User: The target is a bacterial response regulatory domain-containing protein.

Target sequence: MLAAHDNARGKIGMGRKRILCVEDNDSNMRLVSRIVEGEKHEFLGATDGLTALALVRREQPDLILLDINIPGLNGLDLARRLKTDAGLASIPVIATTANVLLGDRERCLEAGCDEYLPKPLDIRELQSILRSYLGHPAKT

Starting nanobody, numbered sequentially like the target: QLQLVESGGGLVQAGGSMRLSCAASRNIEDLVMGWHRQAPGKQRELVAKIFERLTYYADSVKGRFTISRDNTKNTVYLQMNSLKVEDTAVYYCAALDIGVNPLYWGQGTQVTVSS

In silico complex, binder last:
Amino acid sequence: MLAAHDNARGKIGMGRKRILCVEDNDSNMRLVSRIVEGEKHEFLGATDGLTALALVRREQPDLILLDINIPGLNGLDLARRLKTDAGLASIPVIATTANVLLGDRERCLEAGCDEYLPKPLDIRELQSILRSYLGHPAKT
Amino acid sequence: QLQLVESGGGLVQAGGSMRLSCAASRNIEDLVMGWHRQAPGKQRELVAKIFERLTYYADSVKGRFTISRDNTKNTVYLQMNSLKVEDTAVYYCAALDIGVNPLYWGQGTQVTVSS
Repeated sequence: MLAAHDNARGKIGMGRKRILCVEDNDSNMRLVSRIVEGEKHEFLGATDGLTALALVRREQPDLILLDINIPGLNGLDLARRLKTDAGLASIPVIATTANVLLGDRERCLEAGCDEYLPKPLDIRELQSILRSYLGHPAKT
Repeated sequence: QLQLVESGGGLVQAGGSMRLSCAASRNIEDLVMGWHRQAPGKQRELVAKIFERLTYYADSVKGRFTISRDNTKNTVYLQMNSLKVEDTAVYYCAALDIGVNPLYWGQGTQVTVSS
């Protein structure tokens, strides 16, 4: 298979996207990884906001799943930073949180997040959002 | 490869100040740079890190320590003020180059805070 032979198809795995998950909990990170890979996309993980920003600049992911409660860096401030940077603002940011509080959704949307998902993540809901933003994956 | 060389450690009295330096063998502008420490009998722990103008500090050092960098000198600094005996540790400079290898470490510099 000549996966990278054609310049018009220079990207390996047409339809394959790159998803960054910003999450400090190992079990949640593994769950998201399995869902992303099951959708035939590339998974990138970061456990804090500083590493996440570095990954965004280097890898230019197609979508970011952002736990707003990551340690050491306000996740809403990270979302604002991403959305005010002209080179990064078009990347969809899907906020997640373990705490279901009245007002969290509004704060995430005000920071520029495109969607808000409460934890624990529903597998079908996450798959639906990925497909909505990234298109349908190749059939398994 | 990336080499990291720490300097500036030594003995200091509690309440004092000390600045650590970490010289890198190449440009560090696009790297996540940081400091970790390992006290006797403890696991290595993150102290501070920096990327662009964003910084992160462990709760135990917030307000006392400041990480900074000078990209023209390929150098990262850790300014440590109001030092406590519990800050005694070997301090390691670290770099994360996401495109190549997750982490690079220096050999460490001892900081000893006497009461």

Model: The structures are modeled, so every effect on binding is a prediction rather than a measurement.

User: How does p.Lys49Asn/p.Ile50Leu/p.Glu52His in the nanobody change affinity for the target?

Model: It is predicted to lower it. In the starting CDR2, Lys49 forms a salt bridge with target Asp48 and rests against target Leu50, which Ile50 only grazes. Binder Glu52 pairs with target Arg57 and Arg81. The variant has no reliable pose. Losing the charge pairs may be responsible, but the three changes cannot be separated. The start remains the running best.

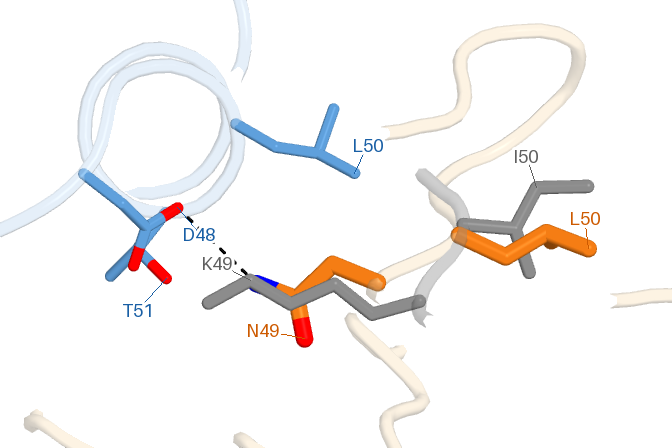
The p.Lys49Asn/p.Ile50Leu changes near target Asp48, Leu50 and Thr51, with old side chains gray, new ones orange and target residues blue. The close-ups each come from a single predicted structure, whose polar contacts are dashed; some don't hold up in repeat predictions, and the text doesn't count them.

User: Is p.Ile98Val harmful or helpful to the complex?

Model: Very helpful, the predictions say. In CDR3, Ile98 lies against Ala54 and Leu55 on a target helix. Valine keeps both contacts and adds packing and a backbone hydrogen bond with target Arg58. Being one carbon smaller, it may let the loop settle closer. This becomes the running best.

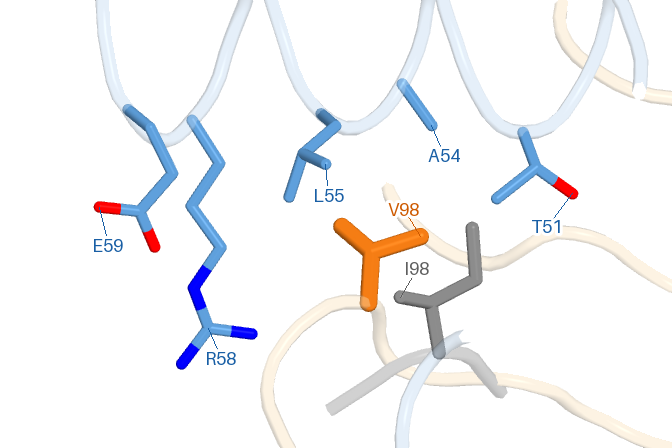
The p.Ile98Val change beside target Ala54, Leu55 and Arg58.

User: Briefly, what does p.Gly99Glu do to binding?

Model: Impairs it severely, by prediction. Gly99 in CDR3 has no stable target contact, yet with glutamate the nanobody cannot be placed confidently. The loop may need glycine's small size or backbone freedom, so glycine stays.

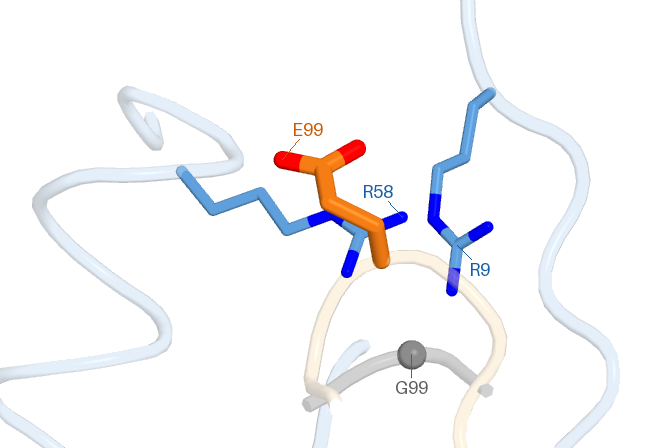
The p.Gly99Glu variant laid onto the earlier pose, near target Arg9 and Arg58.

User: How does p.Tyr56Met change affinity?

Model: Predicted affinity is about the same. Tyr56 in CDR2 leans on Gly72 in a target loop. Flexible methionine also reaches target Asp48 and Pro71, but the wider contact brings no clear benefit and is not carried forward.

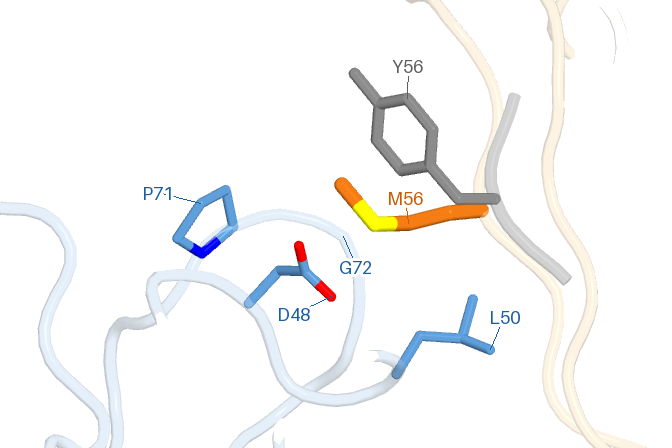
The p.Tyr56Met change beside target Asp48, Pro71 and Gly72.

User: Does p.Pro102Arg harm or help the complex?

Model: It is predicted to help. Neither residue at this CDR3 position touches the target consistently, and binder Val98 even loses its packing and hydrogen bond with target Arg58. The contacts do not explain the gain, though removing proline might relax the loop. Arg102 joins Val98 in the running best.

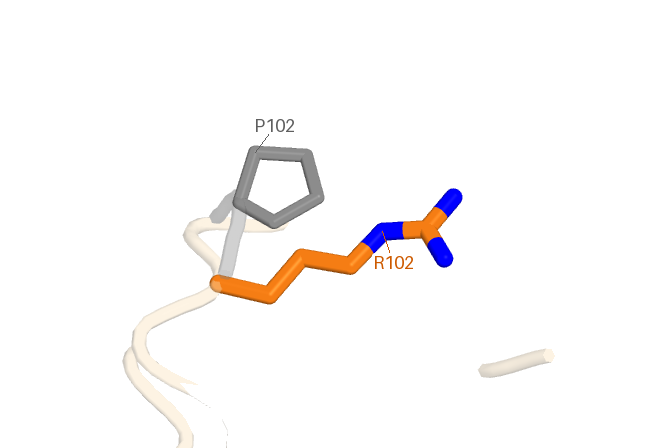
The p.Pro102Arg change, with no target residue close enough to draw.

User: In brief, how does binding fare with p.Val98Trp?

Model: Far worse, as modeled. Binder Val98 fits against target Ala54 and Leu55, whereas tryptophan yields no trustworthy pose. Its double ring is probably too bulky for this spot on the helix, and valine stays.

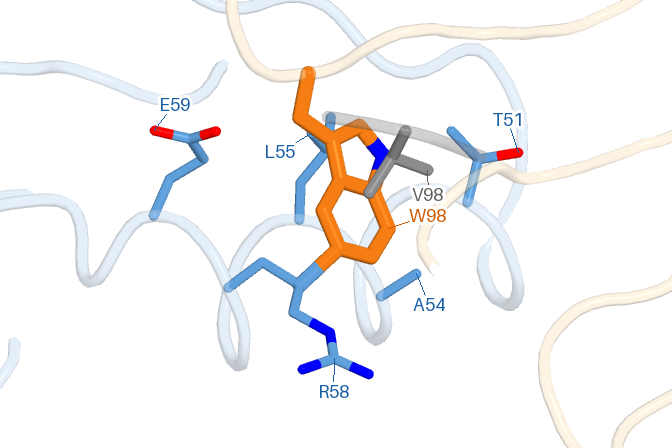
The p.Val98Trp change near target Ala54, Leu55 and Arg58.

User: What happens to affinity with p.Tyr56Trp?

Model: It is expected to stay roughly unchanged. Tryptophan rests on target Gly72 just as tyrosine does, and the larger ring finds no new partner. The running best keeps Tyr56.

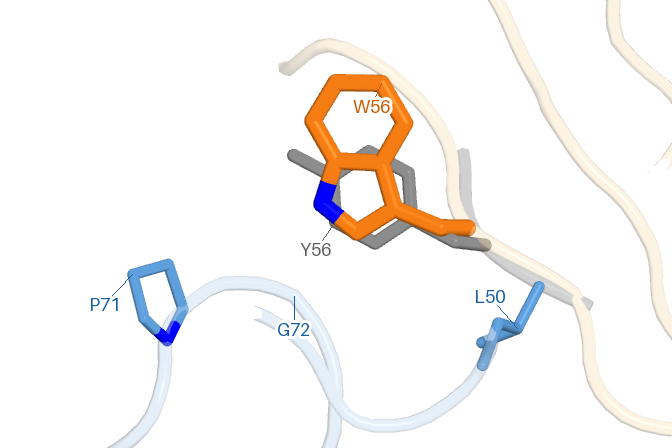
The p.Tyr56Trp change near target Leu50, Pro71 and Gly72.

User: Is p.Glu52His harmful or helpful?

Model: Very harmful to predicted binding. In the running best, Glu52 both lies along target Arg57 and forms a salt bridge with it. Histidine, which is mostly uncharged, keeps the packing but loses the bridge. That suggests the negative charge is what matters, and Glu52 is retained.

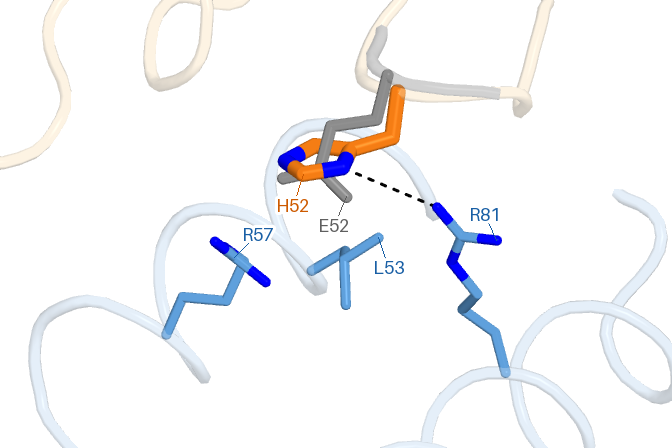
The p.Glu52His change beside target Leu53, Arg57 and Arg81.

User: Briefly: p.Gly99Gln and binding?

Model: A large predicted loss. Binder Gly99 only brushes target Arg58. Glutamine packs against it, and binder Leu54 gains contact with target Leu73, so the contacts do not account for the drop. As with glutamate, a side chain here may strain the loop. Glycine stays.

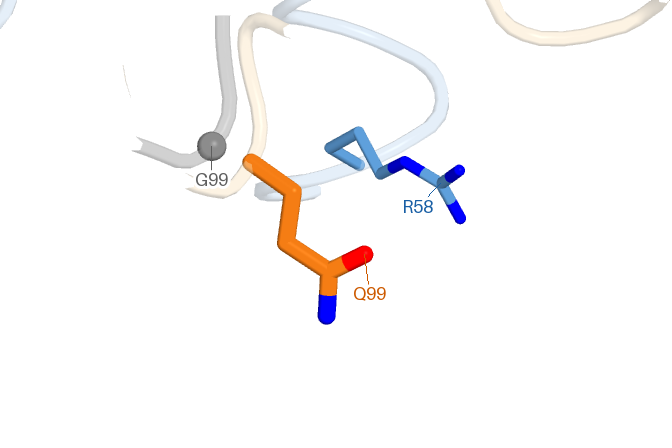
The p.Gly99Gln change next to target Arg58.

User: How does p.Phe51Ala affect affinity?

Model: It sharply lowers computed affinity. Phe51 in CDR2 spreads its ring across Leu50, Leu53, Ala54 and Arg57 of the target helix. With alanine, no dependable pose emerges, presumably because a methyl group cannot cover that largely hydrophobic patch. The running best keeps Phe51.

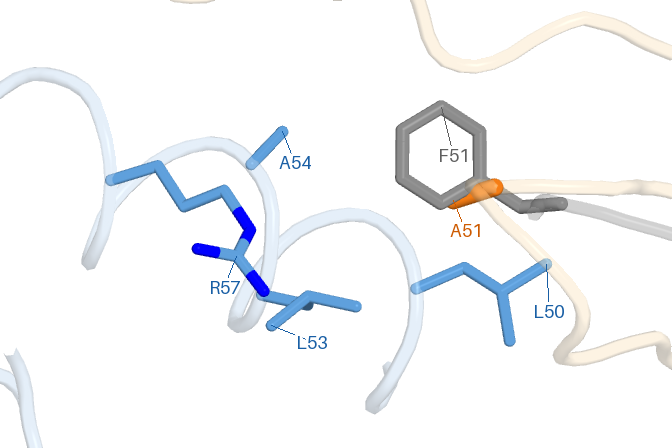
The p.Phe51Ala change facing target Leu50, Leu53, Ala54 and Arg57.

User: Is p.Lys49His harmful or helpful to the complex?

Model: Strongly harmful in the model. Histidine preserves lysine's contact with target Leu50 but not its salt bridge to target Asp48. That loop aspartate appears to need a long, positively charged partner, so binder Lys49 stays.

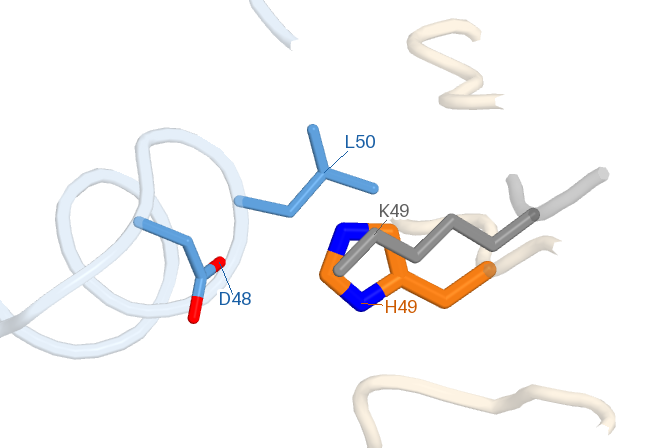
The p.Lys49His change beside target Asp48 and Leu50.

User: In short, what does p.Arg53Asp/p.Tyr56Asp/p.Leu103Thr do to binding?

Model: Improves it, according to the predictions. In CDR2, Arg53 has no lasting contact, whereas Asp53 forms a salt bridge with target Arg81. Binder Asp56 keeps tyrosine's contact with target Gly72, and CDR3 position 103 has no steady partner before or after. Binder Val98 also regains its packing with target Arg58. The new charge pair is a plausible contributor, but no single change can take the credit. All three enter the running best.

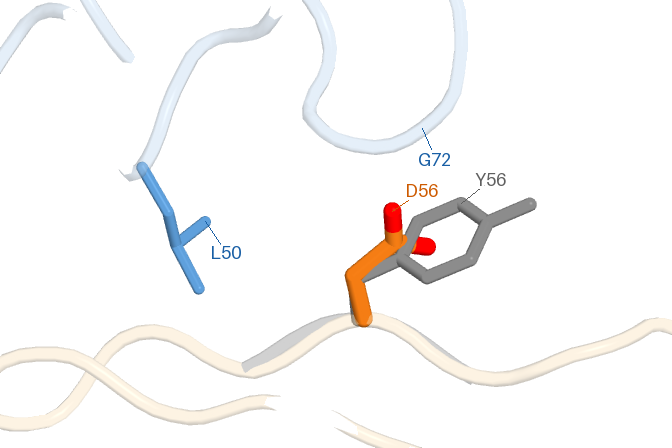
The p.Tyr56Asp change near target Leu50 and Gly72.

User: How does p.Thr103Glu change affinity?

Model: Modeled affinity hardly moves. Neither side chain engages the target steadily, and although binder Val98 loses contact with target Arg58, there is no evident cost. The running best keeps Thr103.

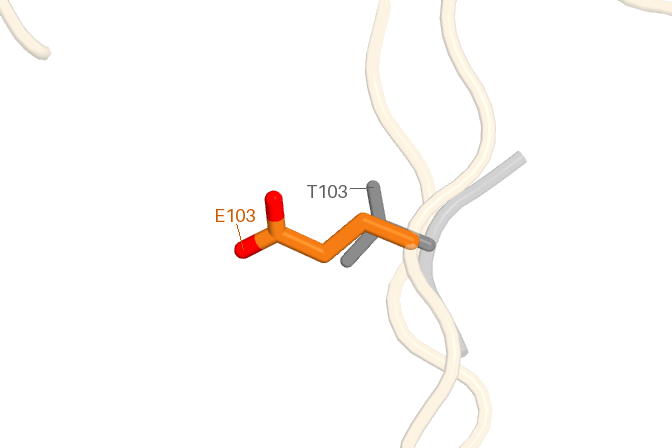
The p.Thr103Glu change, with no target residue near enough to show.

User: Does p.Val98Phe harm or help?

Model: It is predicted to do substantial harm. Phenylalanine keeps valine's contacts with target Ala54, Leu55 and Arg58 and adds target Thr51. Binder Lys49 also gains a hydrogen bond to that threonine, and binder Glu52 gains packing with target Arg57. These additions do not explain the loss. Given the isoleucine and tryptophan results, bulk here probably spoils the loop's fit. Valine stays.

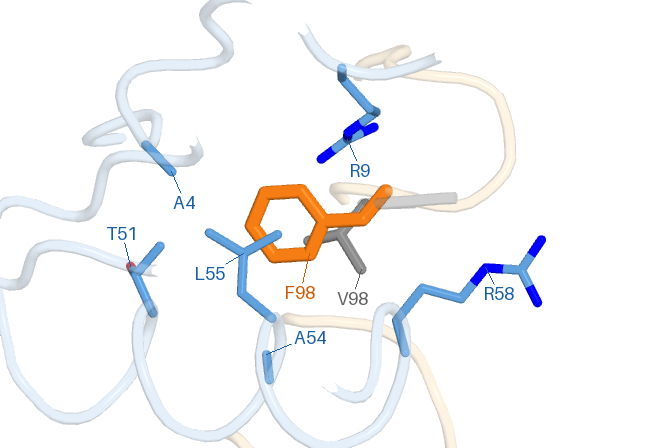
The p.Val98Phe change, with the old binder laid onto the new pose, near target Thr51, Ala54, Leu55 and Arg58.

User: Briefly: p.Asp53Lys/p.Leu96Val/p.Gly99His and binding?

Model: It greatly impairs predicted binding. Binder Lys53 loses aspartate's salt bridge with target Arg81, and in CDR3 the shorter Val96 loses leucine's contact with target Thr51. Binder His99 packs against and hydrogen bonds to target Arg58, which glycine only skims. Either lost contact could matter, as could replacing glycine, but their shares are unknown. None of these changes is kept.

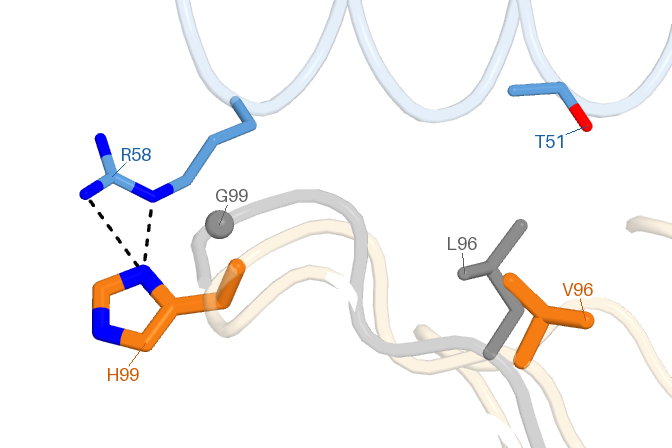
The p.Leu96Val/p.Gly99His changes near target Thr51 and Arg58.

User: Which design ranks best overall?

Model: The one carrying p.Arg53Asp/p.Tyr56Asp/p.Ile98Val/p.Pro102Arg/p.Leu103Thr. It is predicted to bind far better than the start, with a confidently modeled interface.

Its sequence: QLQLVESGGGLVQAGGSMRLSCAASRNIEDLVMGWHRQAPGKQRELVAKIFEDLTDYADSVKGRFTISRDNTKNTVYLQMNSLKVEDTAVYYCAALDVGVNRTYWGQGTQVTVSS

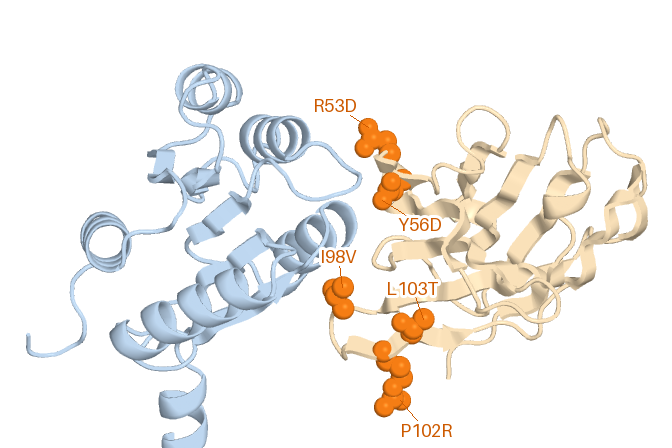
The whole final complex, with the target pale blue, the binder pale orange and side chains that differ from the start as orange spheres.

User: What does this target want from a binder?

Model: The predictions favor a hydrophobic center flanked by complementary charges. At the center, the binder's aromatic Phe51 covers target Leu50, Leu53, Ala54 and Arg57, while its compact Val98 meets target Ala54, Leu55 and Arg58. Binder Val32 and Leu54 add contact with target Leu50, and binder Leu96 with target Thr51, though no variant tests these individually.

Around that center, they favor a positive Lys49 facing target Asp48 and a negative Glu52 facing target Arg57 and Arg81. Binder Asp53 also pairs with target Arg81, but its support comes only from combined changes. Elsewhere in the binder, arginine is preferred to proline at 102 despite no steady contact, and positions 56 and 103 tolerate varied side chains.

The predictions argue against removing the binder's charges at 49 or 52, trimming Phe51 to alanine, enlarging Val98 or replacing Gly99, even when the replacement makes more contacts.